# A nanobody against a Leptospira DUF1508 protein, mutation by mutation

The surface covered by this nanobody consisted of a β-strand and the neighbouring helix face of a DUF1508 domain-containing protein from Leptospira. All structures and binding outcomes here are computational predictions, and none was measured.

Target sequence: MKQYKSCLGVSELSNWKFFYKETSNGIYHFLGLRNSGNEVSYHGEGYDEVLSKCIEFAKIVEKNIQNI

Starting nanobody: QVQLVESGGGSVQAGGSLRLSCAASGYTLSDYLVGWFRQAPGKEREGVAALIPSFGLTYYADSVKGRFTVSLDNAKNTVYLQMNSLKPEDTALYYCAATSLGNLSPFIPSKFDYWGQGTQVTVSA

Numbering runs sequentially along each chain, without an antibody scheme. The nanobody's CDR3 lay along target residues Asn38 to His43 and reached across to the helix, where CDR2 met target Lys53, Glu56, Phe57, Ile60 and Lys63. Each step mutated the incumbent, the best design up to that point, and was compared with it.

## CDR3 between strand and helix

Step 1, Leu104→Ile, was superior by the score and became the incumbent. Both residues formed backbone-to-backbone hydrogen bonds with the target's Glu39 and Ser41 and packed against its Phe57, Ile60 and Val61. The unchanged contacts did not explain the gain, although β-branched isoleucine generally suits an extended backbone.

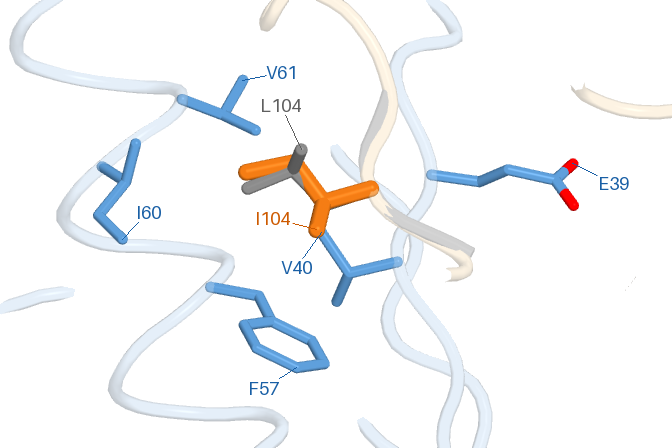
Leu104→Ile beside target Glu39, Phe57, Ile60 and Val61, with the old side chain gray, the new one orange and target residues blue. Here and below, any dashes link polar atoms that lie close in one sampled model; the text goes by what most predictions agree on, which may be fewer bonds.

With Gly102→Pro in step 2, predicted affinity was far lower. Glycine's backbone had hydrogen-bonded to target Asn38, whereas proline rested against target Val61. New links from binder Asp62 to the target's Glu45 backbone and from binder Lys65 to target Glu49 did not compensate. Proline lacks an amide hydrogen and restricts the backbone, either of which could have cost the Asn38 bond.

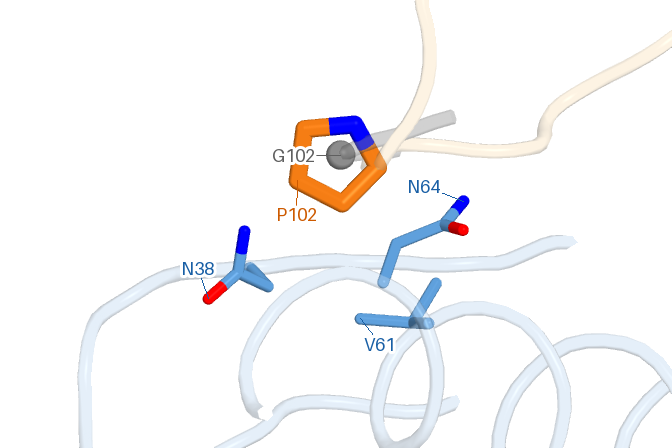
Gly102→Pro with target Asn38, Val61 and Asn64.

Step 3, Leu101→Ile/Asn103→Ser, gave a poorer predicted binder. Isoleucine still leaned on target Asn64, and serine kept the hydrogen bond to the target's Glu39 backbone while also packing against that residue. No lost contact accounted for the decline, and neither mutation could be singled out.

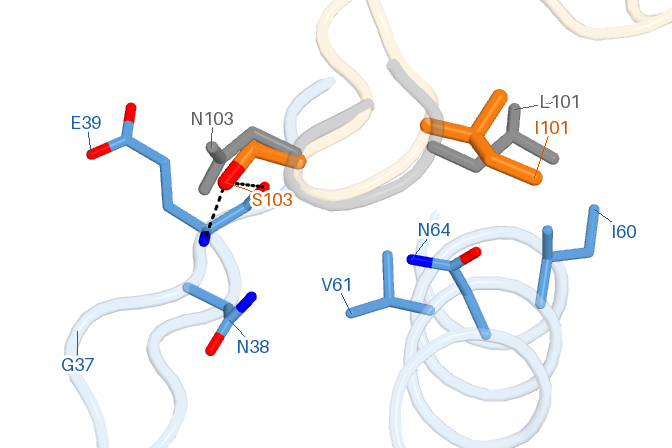
Leu101→Ile/Asn103→Ser near target Asn38, Glu39, Val61 and Asn64.

Ile104→Arg, step 4, was expected to hurt badly. Where isoleucine had paired with the strand and nestled against the helix, the variant could not be placed reliably on the target. A long, charged side chain was probably incompatible with the greasy patch formed by target Phe57, Ile60 and Val61.

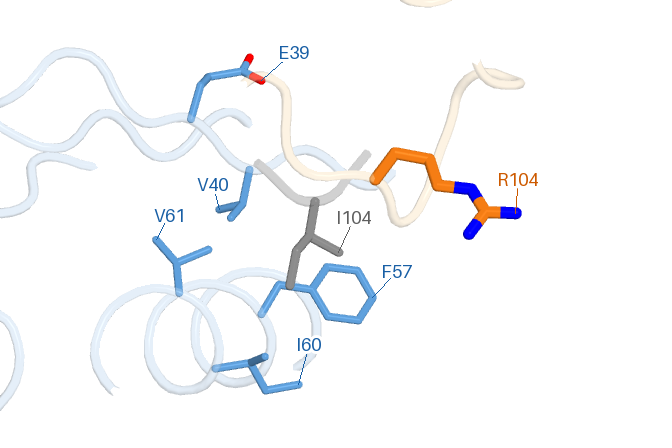
Ile104→Arg with target Glu39, Val40, Phe57, Ile60 and Val61.

Step 5, Ile104→Ser, was also far inferior by the score, again without a trustworthy binding geometry. Serine could in principle make the same backbone bonds, but offers little to bury. Together with arginine, it suggested that this position needed hydrophobic bulk as well as strand pairing.

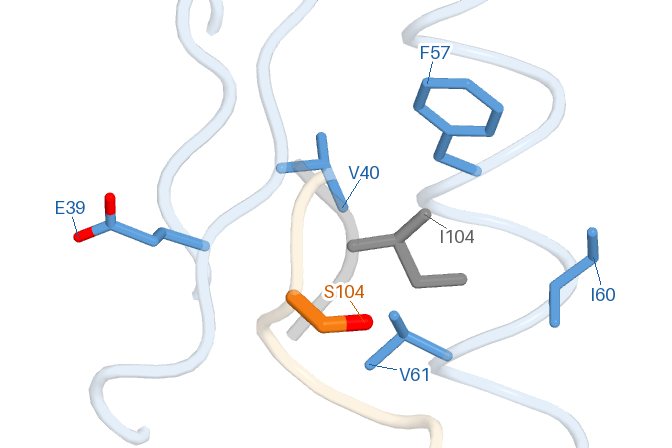
Ile104→Ser, overlaid on the earlier design's pose, beside target Phe57, Ile60 and Val61.

## Along the target's strand

In step 6, Phe107→Gln raised predicted affinity and was carried forward. Phenylalanine had only packed against target Tyr42 and His43. Glutamine preserved that packing and added hydrogen bonds to both the backbone and side chain of His43, so its amide plausibly suited this polar spot better. Elsewhere, binder Leu57 gained contact with target Ile60, and binder Asp62 no longer sat near the like-charged target Glu45.

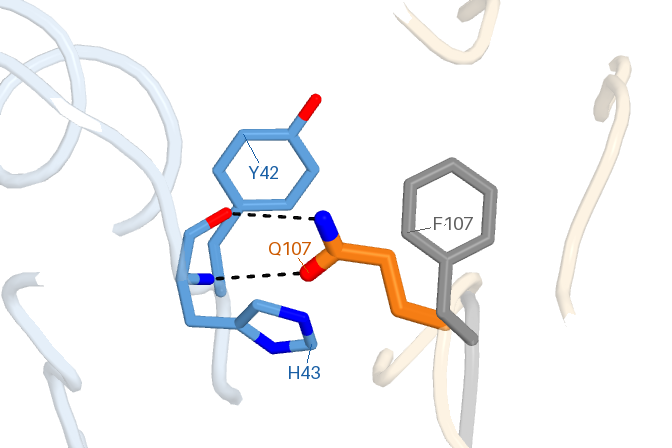
Phe107→Gln next to target Tyr42 and His43.

Step 7, Gly102→Ser/Pro106→Ile, was expected to be a stronger binder and took over as incumbent. Serine retained the backbone bond to target Asn38, and isoleucine, like proline, packed on target Tyr42 and Phe57. Target Glu56 lost packing from binder Leu57 but gained it from binder Tyr59. Isoleucine may have fitted the two aromatic rings better, though the paired change left the credit unassigned.

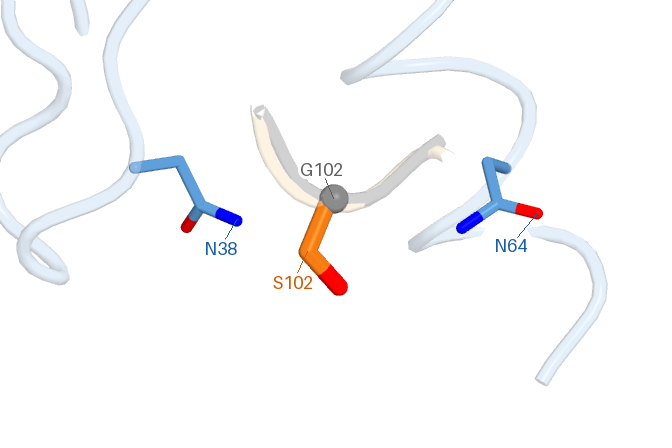
The Gly102→Ser mutation with target Asn38 and Asn64.

Predicted affinity fell in step 8, Ser105→Phe/Ile108→Thr. Serine's hydrogen bonds to the backbone and side chain of target Ser41 gave way to phenylalanine packing along target Glu39, Val40 and Ser41. Binder Ile108 had merely grazed the target, and threonine made no lasting contact. Target Glu39 also lost its salt bridge with binder Lys111 and its packing with binder Asn103. The lost polar contacts seemed the likelier cause, but the mutations were not separated.

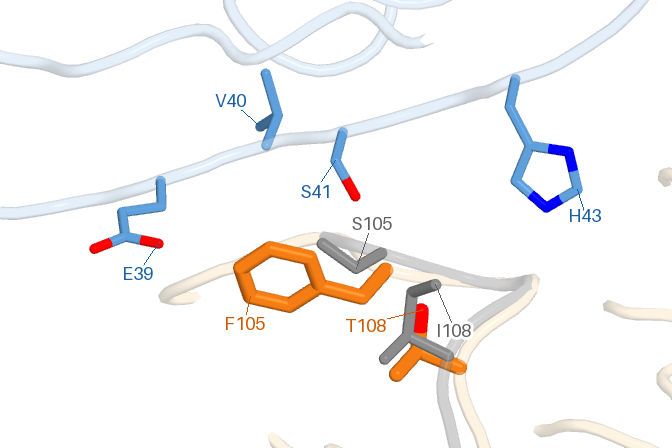
Ser105→Phe/Ile108→Thr along target Glu39, Val40, Ser41 and His43.

## Around Asn38 and the hydrophobic patch

Ser102→Ala in step 9 left predicted affinity about the same, so serine stayed. The bond to target Asn38 came from the backbone and survived, implying that the hydroxyl contributed little.

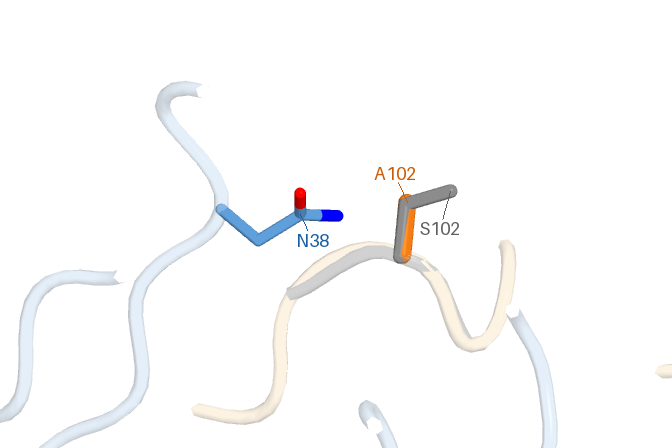
Ser102→Ala beside target Asn38.

Step 10, Ser102→Met, was roughly level by the score and was not adopted. Methionine kept the Asn38 bond and reached target Ile65 on top of that, but the extra contact brought no evident benefit.

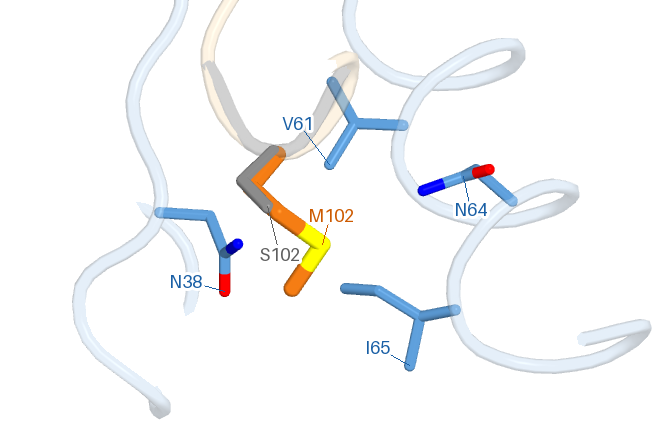
Ser102→Met with target Asn38, Val61, Asn64 and Ile65.

Step 11, Ile104→Leu/Ile106→Pro, was expected to be a weaker binder. It restored two starting residues. Leucine matched isoleucine's contacts, while proline held on to target Phe57 but lost Tyr42, and binder Tyr59 stopped packing on target Glu56. The result agreed with step 1, but how much position 106 added to the decline remained open.

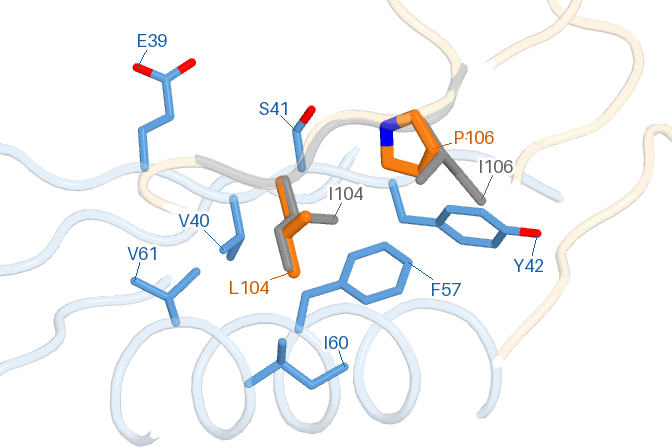
Ile104→Leu/Ile106→Pro among target Tyr42, Phe57, Ile60 and Val61.

Ser102→Phe, step 12, was expected neither to help nor to hurt, and the incumbent stood. The ring reached target Ile65 and Ile68 with the Asn38 bond intact. Since serine, alanine, methionine and phenylalanine fared alike while proline fared badly, the backbone appeared to matter more here than the side chain.

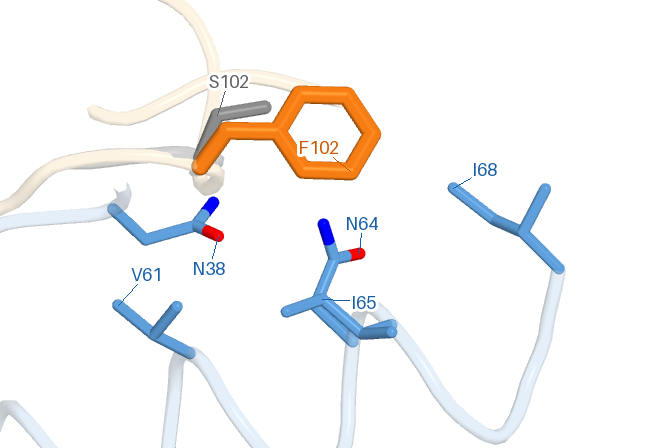
Ser102→Phe with target Asn38, Ile65 and Ile68.

Step 13, Ile104→Val/Gln107→Leu, produced a much poorer predicted binder. Valine, one carbon shorter, kept the strand pairing and the contacts with target Phe57 and Val61 but fell short of Ile60. Leucine made no persistent contact, forfeiting glutamine's packing on target Tyr42 and His43 and its hydrogen bonds to His43. Either loss could have mattered.

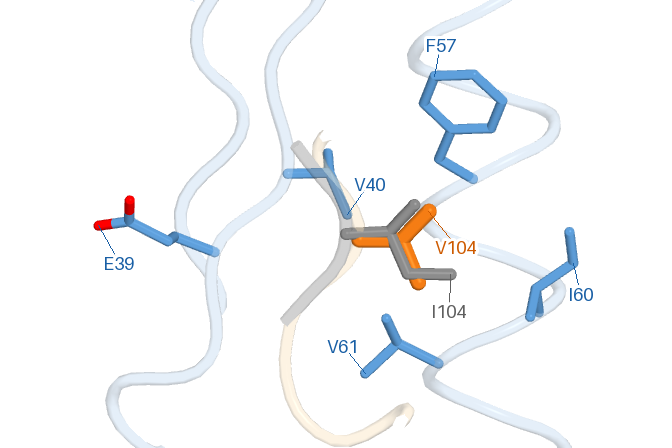
The Ile104→Val mutation facing target Phe57, Ile60 and Val61.

## CDR2 and the strand's polar contacts

In step 14, Leu57→Thr made little difference to predicted affinity, and leucine was retained. This CDR2 leucine had packed on target Ile60, whereas threonine only brushed target Glu56 and Ile60. The contact was apparently dispensable, perhaps because binder Phe55 and Ile104 also covered Ile60.

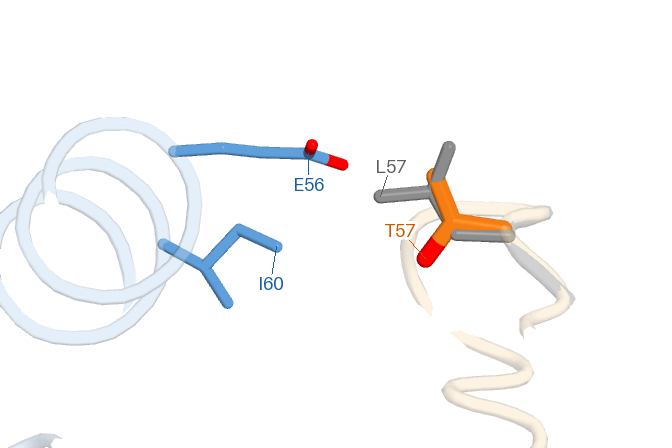
Leu57→Thr near target Glu56 and Ile60.

Asn103→Leu was inferior by the score in step 15. Asparagine had packed against target Glu39 and hydrogen-bonded to its backbone, while leucine, similar in size but nonpolar, hardly met it. The missing bond was a plausible cause. Serine had kept that bond in step 3, however, so the bond alone did not guarantee a good result.

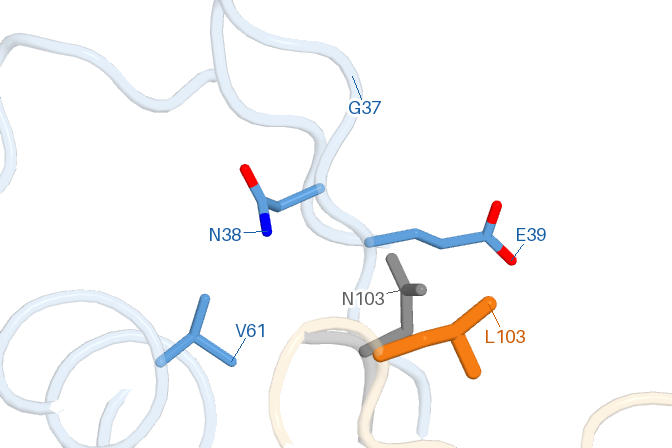
Asn103→Leu beside target Gly37, Asn38 and Glu39.

Step 16, Ser105→Asn, was a comparable predicted binder and did not displace the incumbent. Asparagine reproduced the hydrogen bonds to the backbone and side chain of target Ser41, suggesting that either small polar residue could serve.

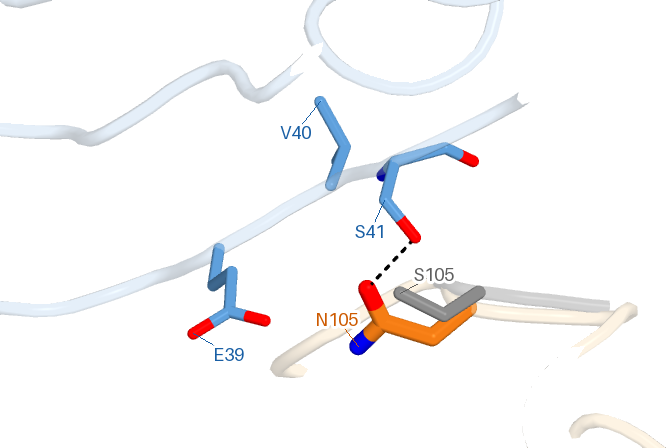
Ser105→Asn with target Glu39, Val40 and Ser41.

Predicted affinity dropped sharply with Ser105→Pro in step 17. The variant had no dependable placement on the target. Proline could not supply serine's side-chain hydrogen bonds to target Ser41, and its ring probably also distorted the backbone right beside the strand pairing at binder Ile104.

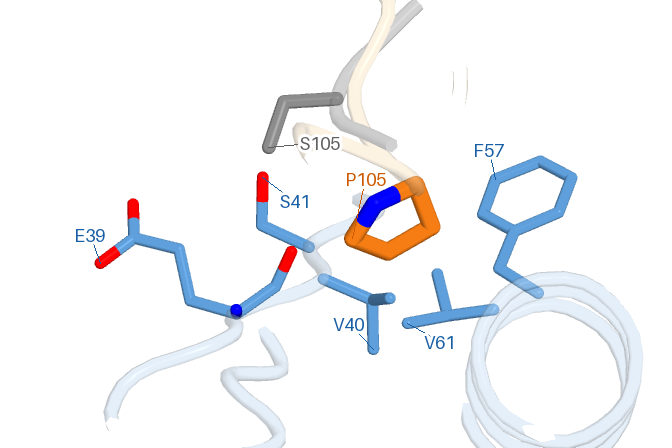
Ser105→Pro, superimposed on the earlier design's pose, near target Glu39, Val40 and Ser41.

Step 18, Leu57→Ile/Ser105→Arg, was expected to hurt. Isoleucine preserved the contact with target Ile60. Arginine abandoned target Ser41, instead forming a salt bridge with target Glu39 and packing on Val40. Meanwhile binder Lys111 and Asn103 lost their respective salt bridge and packing with Glu39, and binder Tyr59 lost its packing on target Glu56. Arginine thus seemed to replace one salt bridge with another while sacrificing hydrogen bonds, though its effect was not isolated.

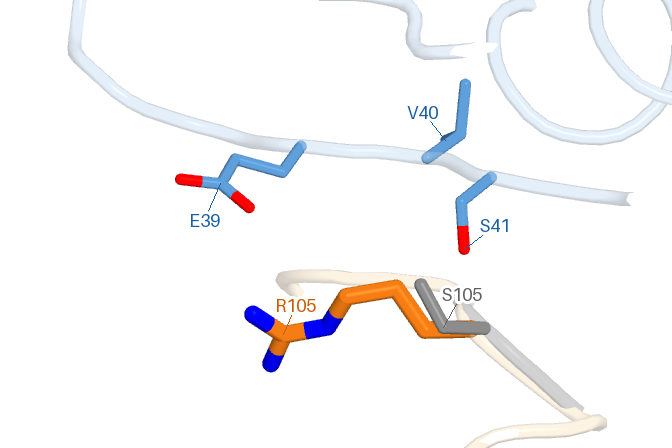
The Ser105→Arg mutation against target Glu39, Val40 and Ser41.

## What the target wants from a binder

The best design overall came from step 7 and carried Gly102→Ser/Leu104→Ile/Pro106→Ile/Phe107→Gln. It was a far better predicted binder than the starting nanobody, with a confidently modelled interface.

Final nanobody: QVQLVESGGGSVQAGGSLRLSCAASGYTLSDYLVGWFRQAPGKEREGVAALIPSFGLTYYADSVKGRFTVSLDNAKNTVYLQMNSLKPEDTALYYCAATSLSNISIQIPSKFDYWGQGTQVTVSA

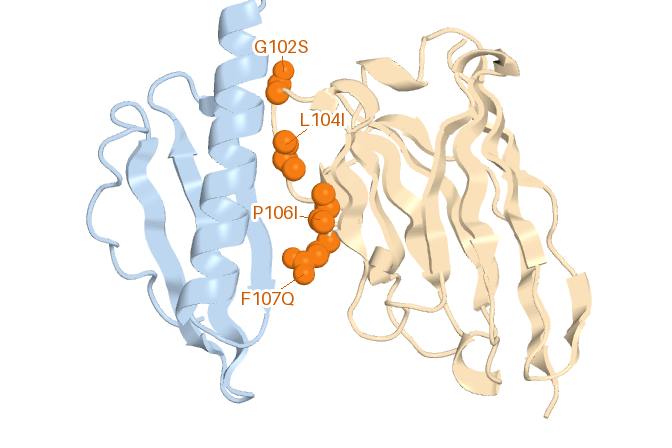
The final complex, with the target pale blue, the binder pale orange and side chains that differ from the start as orange spheres.

The predictions favored a CDR3 that paired with the target's strand while covering the hydrophobic face of its helix. Binder position 104 did both, with isoleucine preferred over leucine against target Phe57, Ile60 and Val61. The best design also placed isoleucine at 106, against target Tyr42 and Phe57, although that choice was never tested alone.

Along the strand, the predictions favored neutral hydrogen-bonding side chains: asparagine at 103 for the target's Glu39 backbone, serine or asparagine at 105 for its Ser41, and glutamine at 107 for its His43. Position 102 accepted small and large residues that kept the backbone bond to target Asn38. In CDR2, position 57 tolerated threonine, while binder Phe55 and Tyr59 contacted the helix but were never varied.

The clearest things to avoid, by these predictions, were proline at 102 or 105 and a charged or small polar residue at 104. Leucine at 103 was also unfavorable. Bulky residues at 105, tried only alongside other mutations, were suspect because they gave up the bonds to target Ser41 and coincided with loss of the salt bridge between binder Lys111 and target Glu39.